The target is the UPF0235 protein GX267_09580 from Fibrobacter sp.: MKNCSIEIRLKPRAKKDQIQLSEDGTLEVSVTSPPVDNKANQHLIKLLADKLDLPKRSLEIIRGEHCRNKVISVEGLSGDEIIQRLKQ

The starting binder is a nanobody: QVQLVESGGGLVQAGGSLRLSCAASGSISIIITMGWYRQAPGKERELVAAIQFVFGGIYYADSVKGRFTISRDNAKNTVYLQMNSLKPEDTAVYYCAAKTITTFSRYWGQGTQVTVSS

This is the structural model for those sequences.
């Protein structure tokens, strides 16, 4: 049973959906959705699940639900597997 | 845990070159970025150059663009900083740093002194 927690910074109201690293090495997830009514969080989960080829239920925001800096639990992949899928 | 060991520092005359190396060991498969910071006496540590393991991006501070080149050897899990056209203001302790996909803070090496004399 594999479970990995990752830290991300959510950027809502972005011009496009994007997953990248900042200059300081923070994993940044940009979504076009606004930061209201859980829309940006739902978009974040969908974007990550699609990128990692996982069902949305495998991802959970476990810290920072209302903050830009979030910790996400990823069920089914190790840290190195997450990295390999991010590279694709 | 990630351990970082720097080498290659030293004393060099202005206009000269040095090549720094940073060897990573431990949990290296989950490293997402590595880079070089420097700290001169009485100043804050500043990011000099970084290389992304995931997305392939490379960053340089404006003060070193065109003079410094960061690179990596994937087979040896080593990152290099080639420093050309060195100036006295490049004098500092240079630190290797890394972040992993699972850590919120950076891992740091012990630092290597670079001294550029006029």
């Amino acid at each position: 049973m594999k479970n990995c927690s990752i830290e991300i910074r959510l950027k809502p109201r972005a011009k496009k959906d994007q997953i990248q690293l900042s200059e300081d090495g923070t994993l940044e997830v940009s979504v076009t959705s606004p930061p209201v009514d859980n829309k940006a969080n739902q978009h974040l989960i969908k974007l990550l699940a699609d990128k990692l080829d996982l069902p949305k239920r495998s991802l959970e925001i476990i810290r920072g639900e209302h903050c830009r800096n979030k910790v996400i639990s990823v069920e089914g992949l190790s840290g190195d597997e997450i990295i390999q899928r991010l590279k694709q | 845990q990630v351990q970082l060991v720097e080498s290659g520092g030293g004393l060099v005359q202005a206009g000269g070159s040095l090549r720094l190396s940073c060897a990573a060991s431990g949990s290296i498969s989950i490293i997402i970025t590595m880079g070089w910071y420097r700290q001169a006496p009485g100043k804050e540590r500043e990011l000099v150059a970084a290389i992304q393991f995931v997305f392939g991006g490379i960053y340089y501070a404006d003060s070193v663009k065109g003079r410094f080149t960061i690179s990596r050897d994937n087979a040896k899990n080593t990152v290099y900083l080639q420093m050309n056209s060195l100036k006295p203001e490049d004098t500092a302790v240079y630190y290797c740093a890394a972040k992993t996909i699972t850590t919120f803070s950076r891992y740091w090496g012990q630092g290597t002194q670079v001294t550029v004399s006029s």

The site combines hydrophobic target residues from strands (Ile6, Ile19, Leu21, Leu27) and a helix (Ile82, Ile83, Leu86), bordered by Glu7 and an acidic loop (Glu23, Asp24). Numbering is sequential along each chain, and residues below belong to the binder unless assigned to the target. All structures and outcomes are computational predictions, assessed at the interface rather than measured.

## Variant I32L

Ile32, in CDR1, rests against target Leu21 and Ile83. The modelled interface after I32L is more stable, and this variant becomes the parent sequence. Leucine keeps the same partners while Val54 gains target Ile83, suggesting that the different branching lets the hydrophobic surfaces fit more closely.

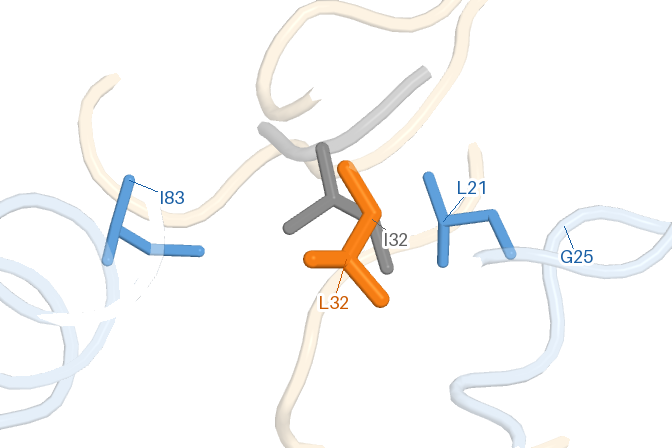
I32L beside target Leu21, Gly25 and Ile83, with the old side chain gray, the new one orange and target residues blue. The close-ups each come from a single predicted structure, whose polar contacts are dashed; the description keeps to bonds found in a majority of the models.

## Variant V54K/T102E/F104M

Val54 contacts target Ile83 and Leu86, Thr102 grazes the target's first strand, and Phe104 meets target Glu7 and Asn69. The predicted binding outlook is strongly negative. Lys54 loses target Leu86, Met104 loses a backbone hydrogen bond to target Glu7, and Phe55 sheds contacts. These losses probably outweigh a new salt bridge between Lys99 and target Glu7.

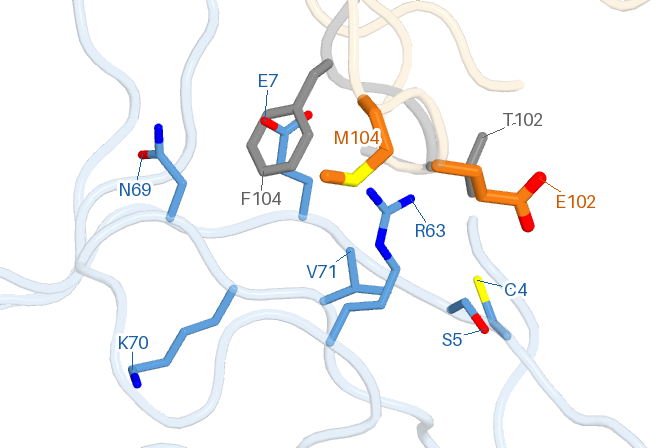
F104M and T102E near target Cys4, Glu7, Asn69 and Val71.

## Variant Q52N/F55L/Y59I/T102R

Gln52 touches target Leu21, Tyr59 meets target Glu23, and Thr102 is peripheral. Phe55, in CDR2, nestles among target Ile19, Gln20, Leu21, Leu27 and Leu86. With these edits, predicted affinity falls sharply. No reliable binding geometry emerges, so contacts cannot explain the loss.

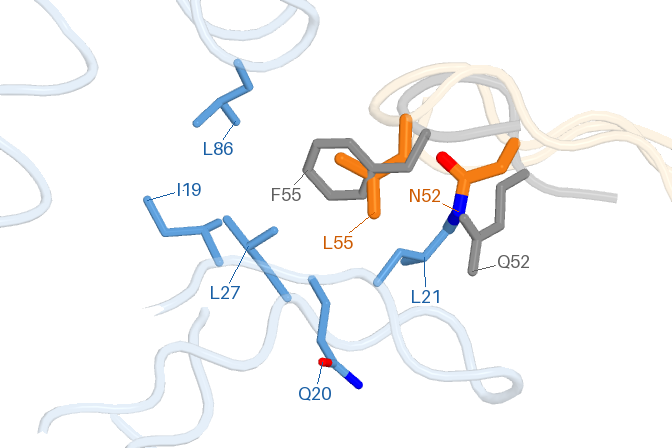
F55L and Q52N near target Ile19, Leu21, Leu27 and Leu86.

## Variant K99R/I101L/T103R

In CDR3, Lys99 contacts target Gly25 and Thr26, Ile101 lies against target Ile6, Leu27, Ile82 and Ile83, and Thr103 brushes target Glu7. In this variant, predicted recognition of the target is better, and all three edits are carried forward.

Arg99 adds a hydrogen bond to the backbone of target Asp24. Leu101 exchanges target Leu27 for Gly79 and keeps its backbone pairing with target Glu7, while Arg103 remains marginal. Arginine's reach and hydrogen-bond donors may suit the acidic loop, although no edit is isolated.

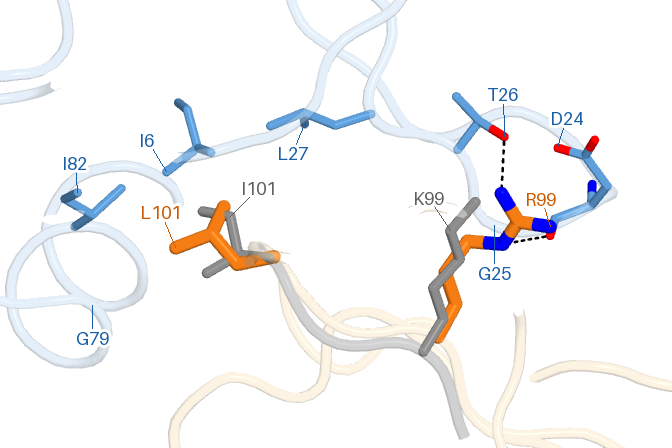
I101L and K99R near target Ile6, Asp24, Thr26 and Gly79.

## Variant I30L/T33A/I58T/R106P

Ile30 touches target Gly79, Thr33 touches target Gly25, Ile58 has no lasting partner, and Arg106 hydrogen-bonds to the backbone of target Asp24. With these edits in place, predicted binding is stronger, giving a new parent sequence.

Leu30 retains its contact, Ala33 only skims the surface, and neither Thr58 nor Pro106 engages it steadily. Ser29 gains a hydrogen bond to target Asp80. Arg99 loses its bond to target Thr26 but, in this parent, forms a salt bridge with target Asp24. The edits may jointly let the loops settle differently.

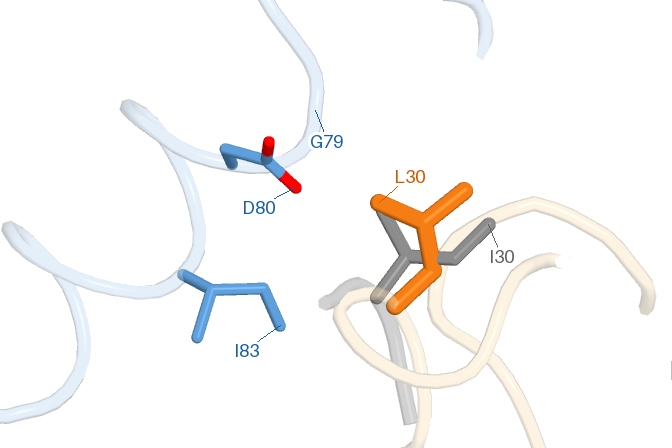
I30L near target Gly79, Asp80 and Ile83.

## Variant V54F/R99A/F104Q

Val54 meets target Leu86, Arg99 pairs with target Asp24, and Phe104 spans target Glu7, Arg9, Thr26 and Asn69. The modelled interface after these edits is far less stable. Phe54 shifts to target Ile83 and Lys87, Ala99 keeps only target Gly25, and Gln104 only target Glu7. Losing both the salt bridge and the ring's broad coverage is a likely cause.

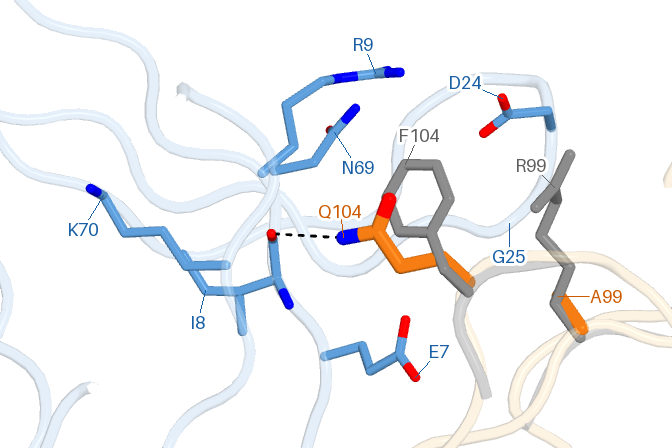
F104Q and R99A near target Glu7, Arg9, Asp24 and Asn69.

## Variant L30I/F55G/T102S

Leu30 touches target Gly79, Phe55 covers the patch around target Leu21, and Thr102 makes only glancing contact. The predicted binding outlook is negative. Ile30 and Ser102 behave much like their predecessors, but Gly55 has no stable partner, probably leaving the hydrophobic patch poorly covered.

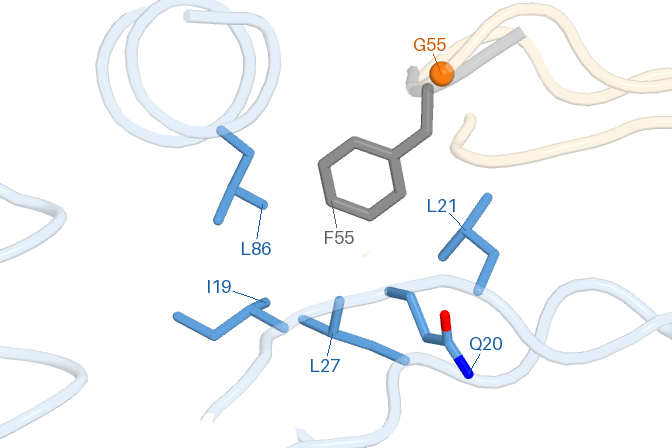
F55G near target Ile19, Gln20, Leu21, Leu27 and Leu86.

## Variant A33F/F53Y/R99Y/L101R

Ala33 grazes target Leu21 and Gly25, Phe53 grazes target Lys87, Arg99 holds target Asp24, and Leu101 sits between target Ile6 and the helix. When the binder is modified in this way, its predicted affinity drops steeply. The complex cannot be modelled with confidence, though placing arginine's charge in the hydrophobic surroundings of position 101 could contribute.

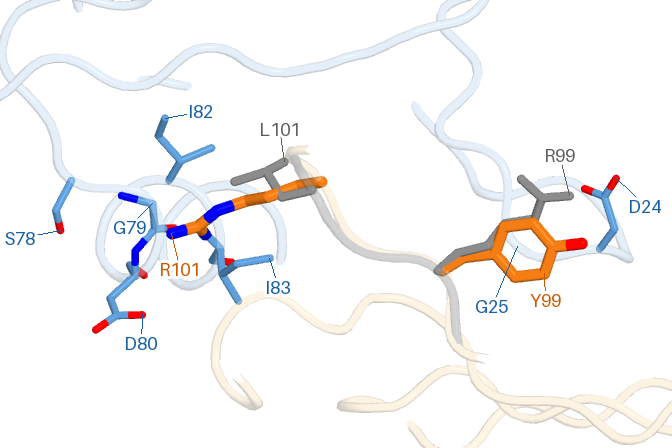
L101R and R99Y, laid onto the parent's pose, near target Asp24, Gly79, Ile82 and Ile83.

## Variant A33V/V54Y/F55V

Ala33 lies near target Gly25, while Val54 and Phe55 share target Leu86 on the hydrophobic patch. In this variant, predicted recognition is much poorer. Val33 meets target Gly25, Tyr54 moves to target Ile83 and Lys87, and Val55 retains only target Leu21. Valine seems too short to replace the ring, and added bulk next door apparently does not compensate.

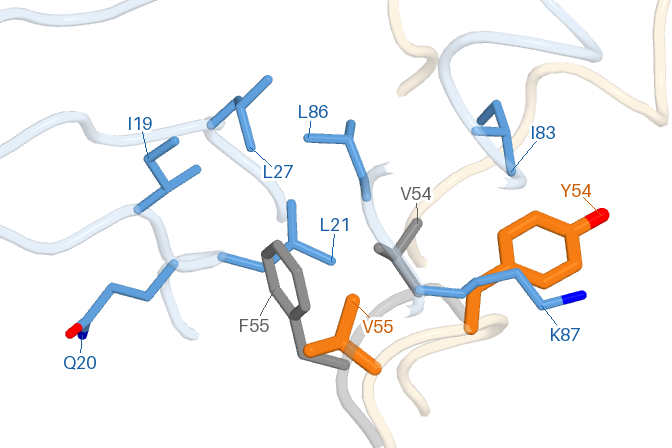
F55V and V54Y near target Leu21, Ile83, Leu86 and Lys87.

## Variant L30A/Y59F/T102P/F104Y

Leu30 contacts target Gly79, Tyr59 contacts target Glu23, and Thr102 skims the strand where Phe104 bonds to target Glu7. With these edits in place, predicted binding is far weaker than for the parent sequence. Phe59 keeps its partner, but Ala30 loses target Gly79, and Tyr104 touches target Glu7 and Val71 without the backbone hydrogen bond. Proline's rigidity or tyrosine's hydroxyl may displace CDR3.

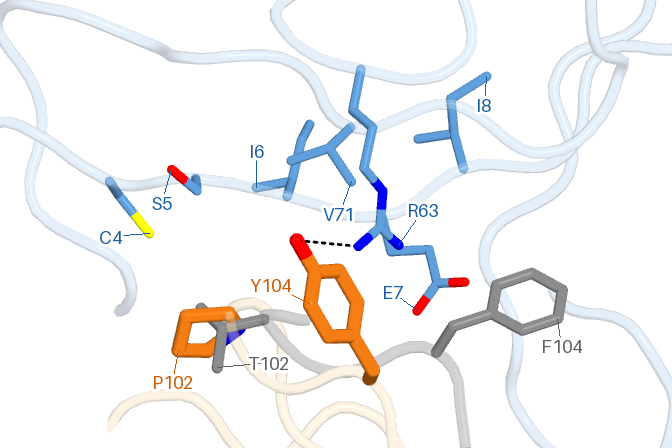
F104Y and T102P near target Ser5, Glu7 and Val71.

## Variant L30R/F55M/R103Y

Leu30 rests on target Gly79, Phe55 occupies the hydrophobic patch, and Arg103 brushes target Glu7. The modelled interface after these edits is less stable. Arg30 and Tyr103 preserve the earlier contacts, whereas Met55 loses target Leu21 and Leu27. A flexible chain probably fills this space less well than a flat ring.

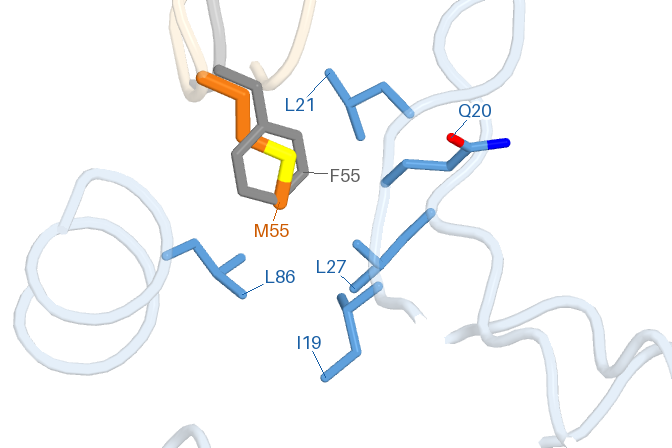
F55M near target Ile19, Gln20, Leu21, Leu27 and Leu86.

## Variant S29P/F55Y/R99E/L101Y

Ser29 and Arg99 bond to target Asp80 and Asp24 respectively, while Phe55 and Leu101 cover hydrophobic surface. The predicted binding outlook is strongly negative. Without a dependable model of the complex the cause is uncertain, but Glu99 could repel the acidic loop, and the tyrosines would bring hydroxyls into nonpolar surroundings.

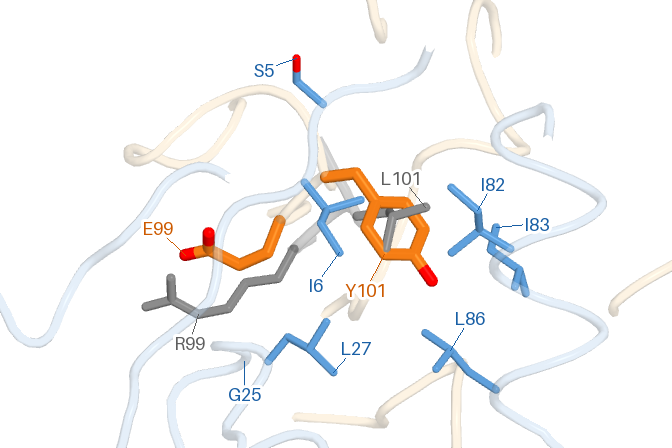
L101Y and R99E, laid onto the parent's pose, near target Ile6, Gly25, Leu27 and Ile82.

## Variant F55L/Y59H/L101F/R103K

Phe55 and Leu101 each bridge the target's strands and helix, Tyr59 meets target Glu23, and Arg103 grazes target Glu7. With these edits, predicted affinity falls. His59 and Lys103 keep the same partners and Phe101 adds target Cys4, but Leu55 loses target Leu27 and Leu86. Leucine's shorter reach is a plausible cause.

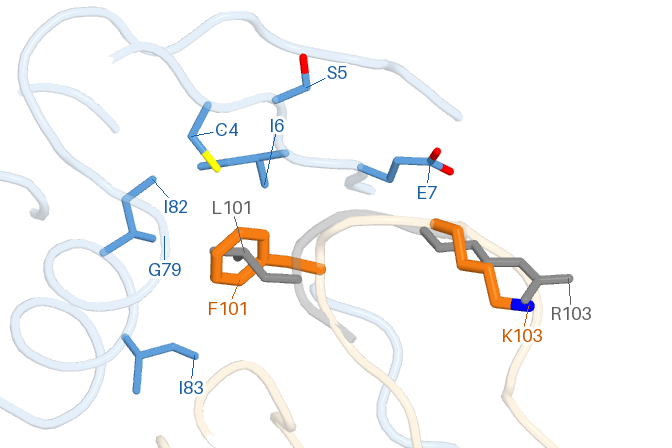
L101F and R103K near target Cys4, Ile6, Glu7 and Ile82.

## Variant S29D/R99M/T102Y

Ser29 hydrogen-bonds to target Asp80, Arg99 pairs with target Asp24, and Thr102 lies loosely along the target's first strand. In this variant, predicted recognition is much poorer. Asp29 faces a like charge, and Met99 retains only target Gly25. These electrostatic costs appear to outweigh the new contacts of Tyr102 with target Cys4 and Gly79.

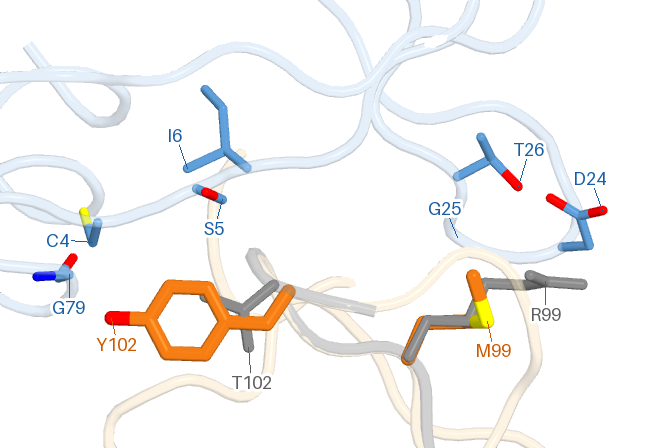
T102Y and R99M near target Cys4, Asp24, Gly25 and Gly79.

## Variant A33G/F55V/L101S

Ala33 skims target Leu21, Phe55 covers the patch around it, and Leu101 contacts target Ile6, Gly79, Ile82 and Ile83. With these edits in place, predicted binding is far weaker. The binder has no trustworthy placement, perhaps because two major hydrophobic side chains shrink at once.

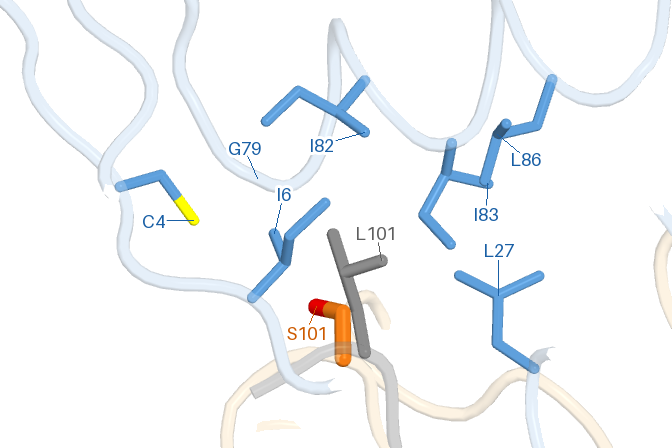
L101S, laid onto the parent's pose, near target Ile6, Gly79, Ile82 and Ile83.

## Variant A33V

Ala33 only just reaches target Leu21 and Gly25. The modelled interface after A33V is less stable. Val33 presses on target Gly25, but framework Leu47 loses target Glu23 and Arg99 loses its salt bridge with target Asp24. A branched side chain here may hold the acidic loop away, consistent with the earlier gain when Thr33 is replaced alongside other edits.

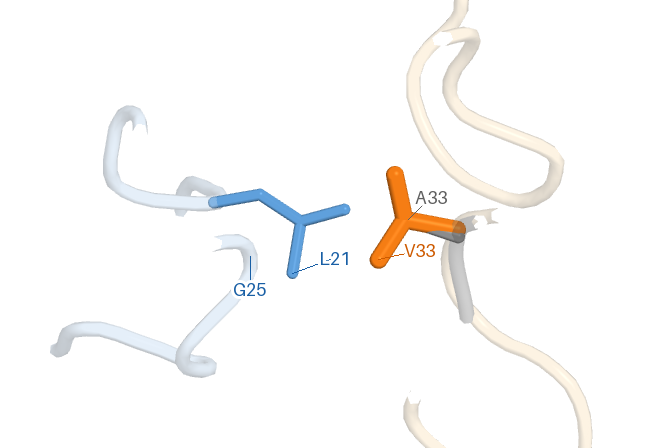
A33V near target Leu21 and Gly25.

## What the predictions favor

The best design carries I30L/I32L/T33A/I58T/K99R/I101L/T103R/R106P, has a confidently modelled interface, and is predicted to bind far better than the starting binder: QVQLVESGGGLVQAGGSLRLSCAASGSISLILAMGWYRQAPGKERELVAAIQFVFGGTYYADSVKGRFTISRDNAKNTVYLQMNSLKPEDTAVYYCAARTLTRFSPYWGQGTQVTVSS

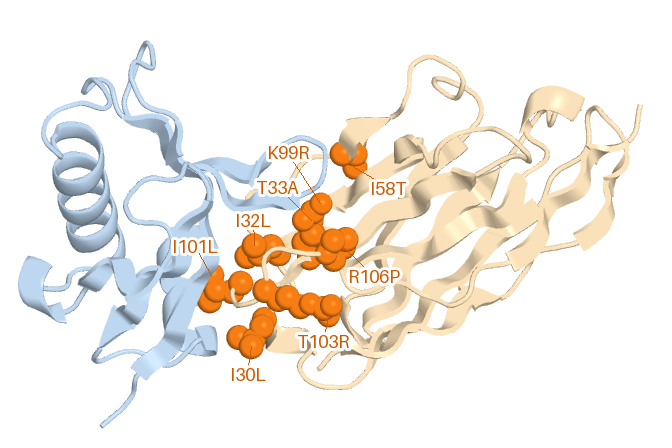
The final complex, with the target pale blue, the binder pale orange and side chains that differ from the start as orange spheres.

The predictions favor a hydrophobic center, with phenylalanine at binder position 55 reaching target Leu21, Leu27 and Leu86, and leucine at 101 between target Ile6 and the helix. Leu32 and the compact Val54 support it. At the rim, they favor Arg99 against target Asp24, Ser29 beside target Asp80, and a small alanine at 33. Phe104 covers the strand surface and, like Leu101, bonds through its backbone to target Glu7.

The predictions disfavor variants that replace the rings at 55 or 104, put polar residues at 101, enlarge 33 or 54, remove the positive charge at 99, or set an acid against the target's aspartates. Only the edits I32L and A33V are tested alone, so the other preferences remain inferences from combined edits.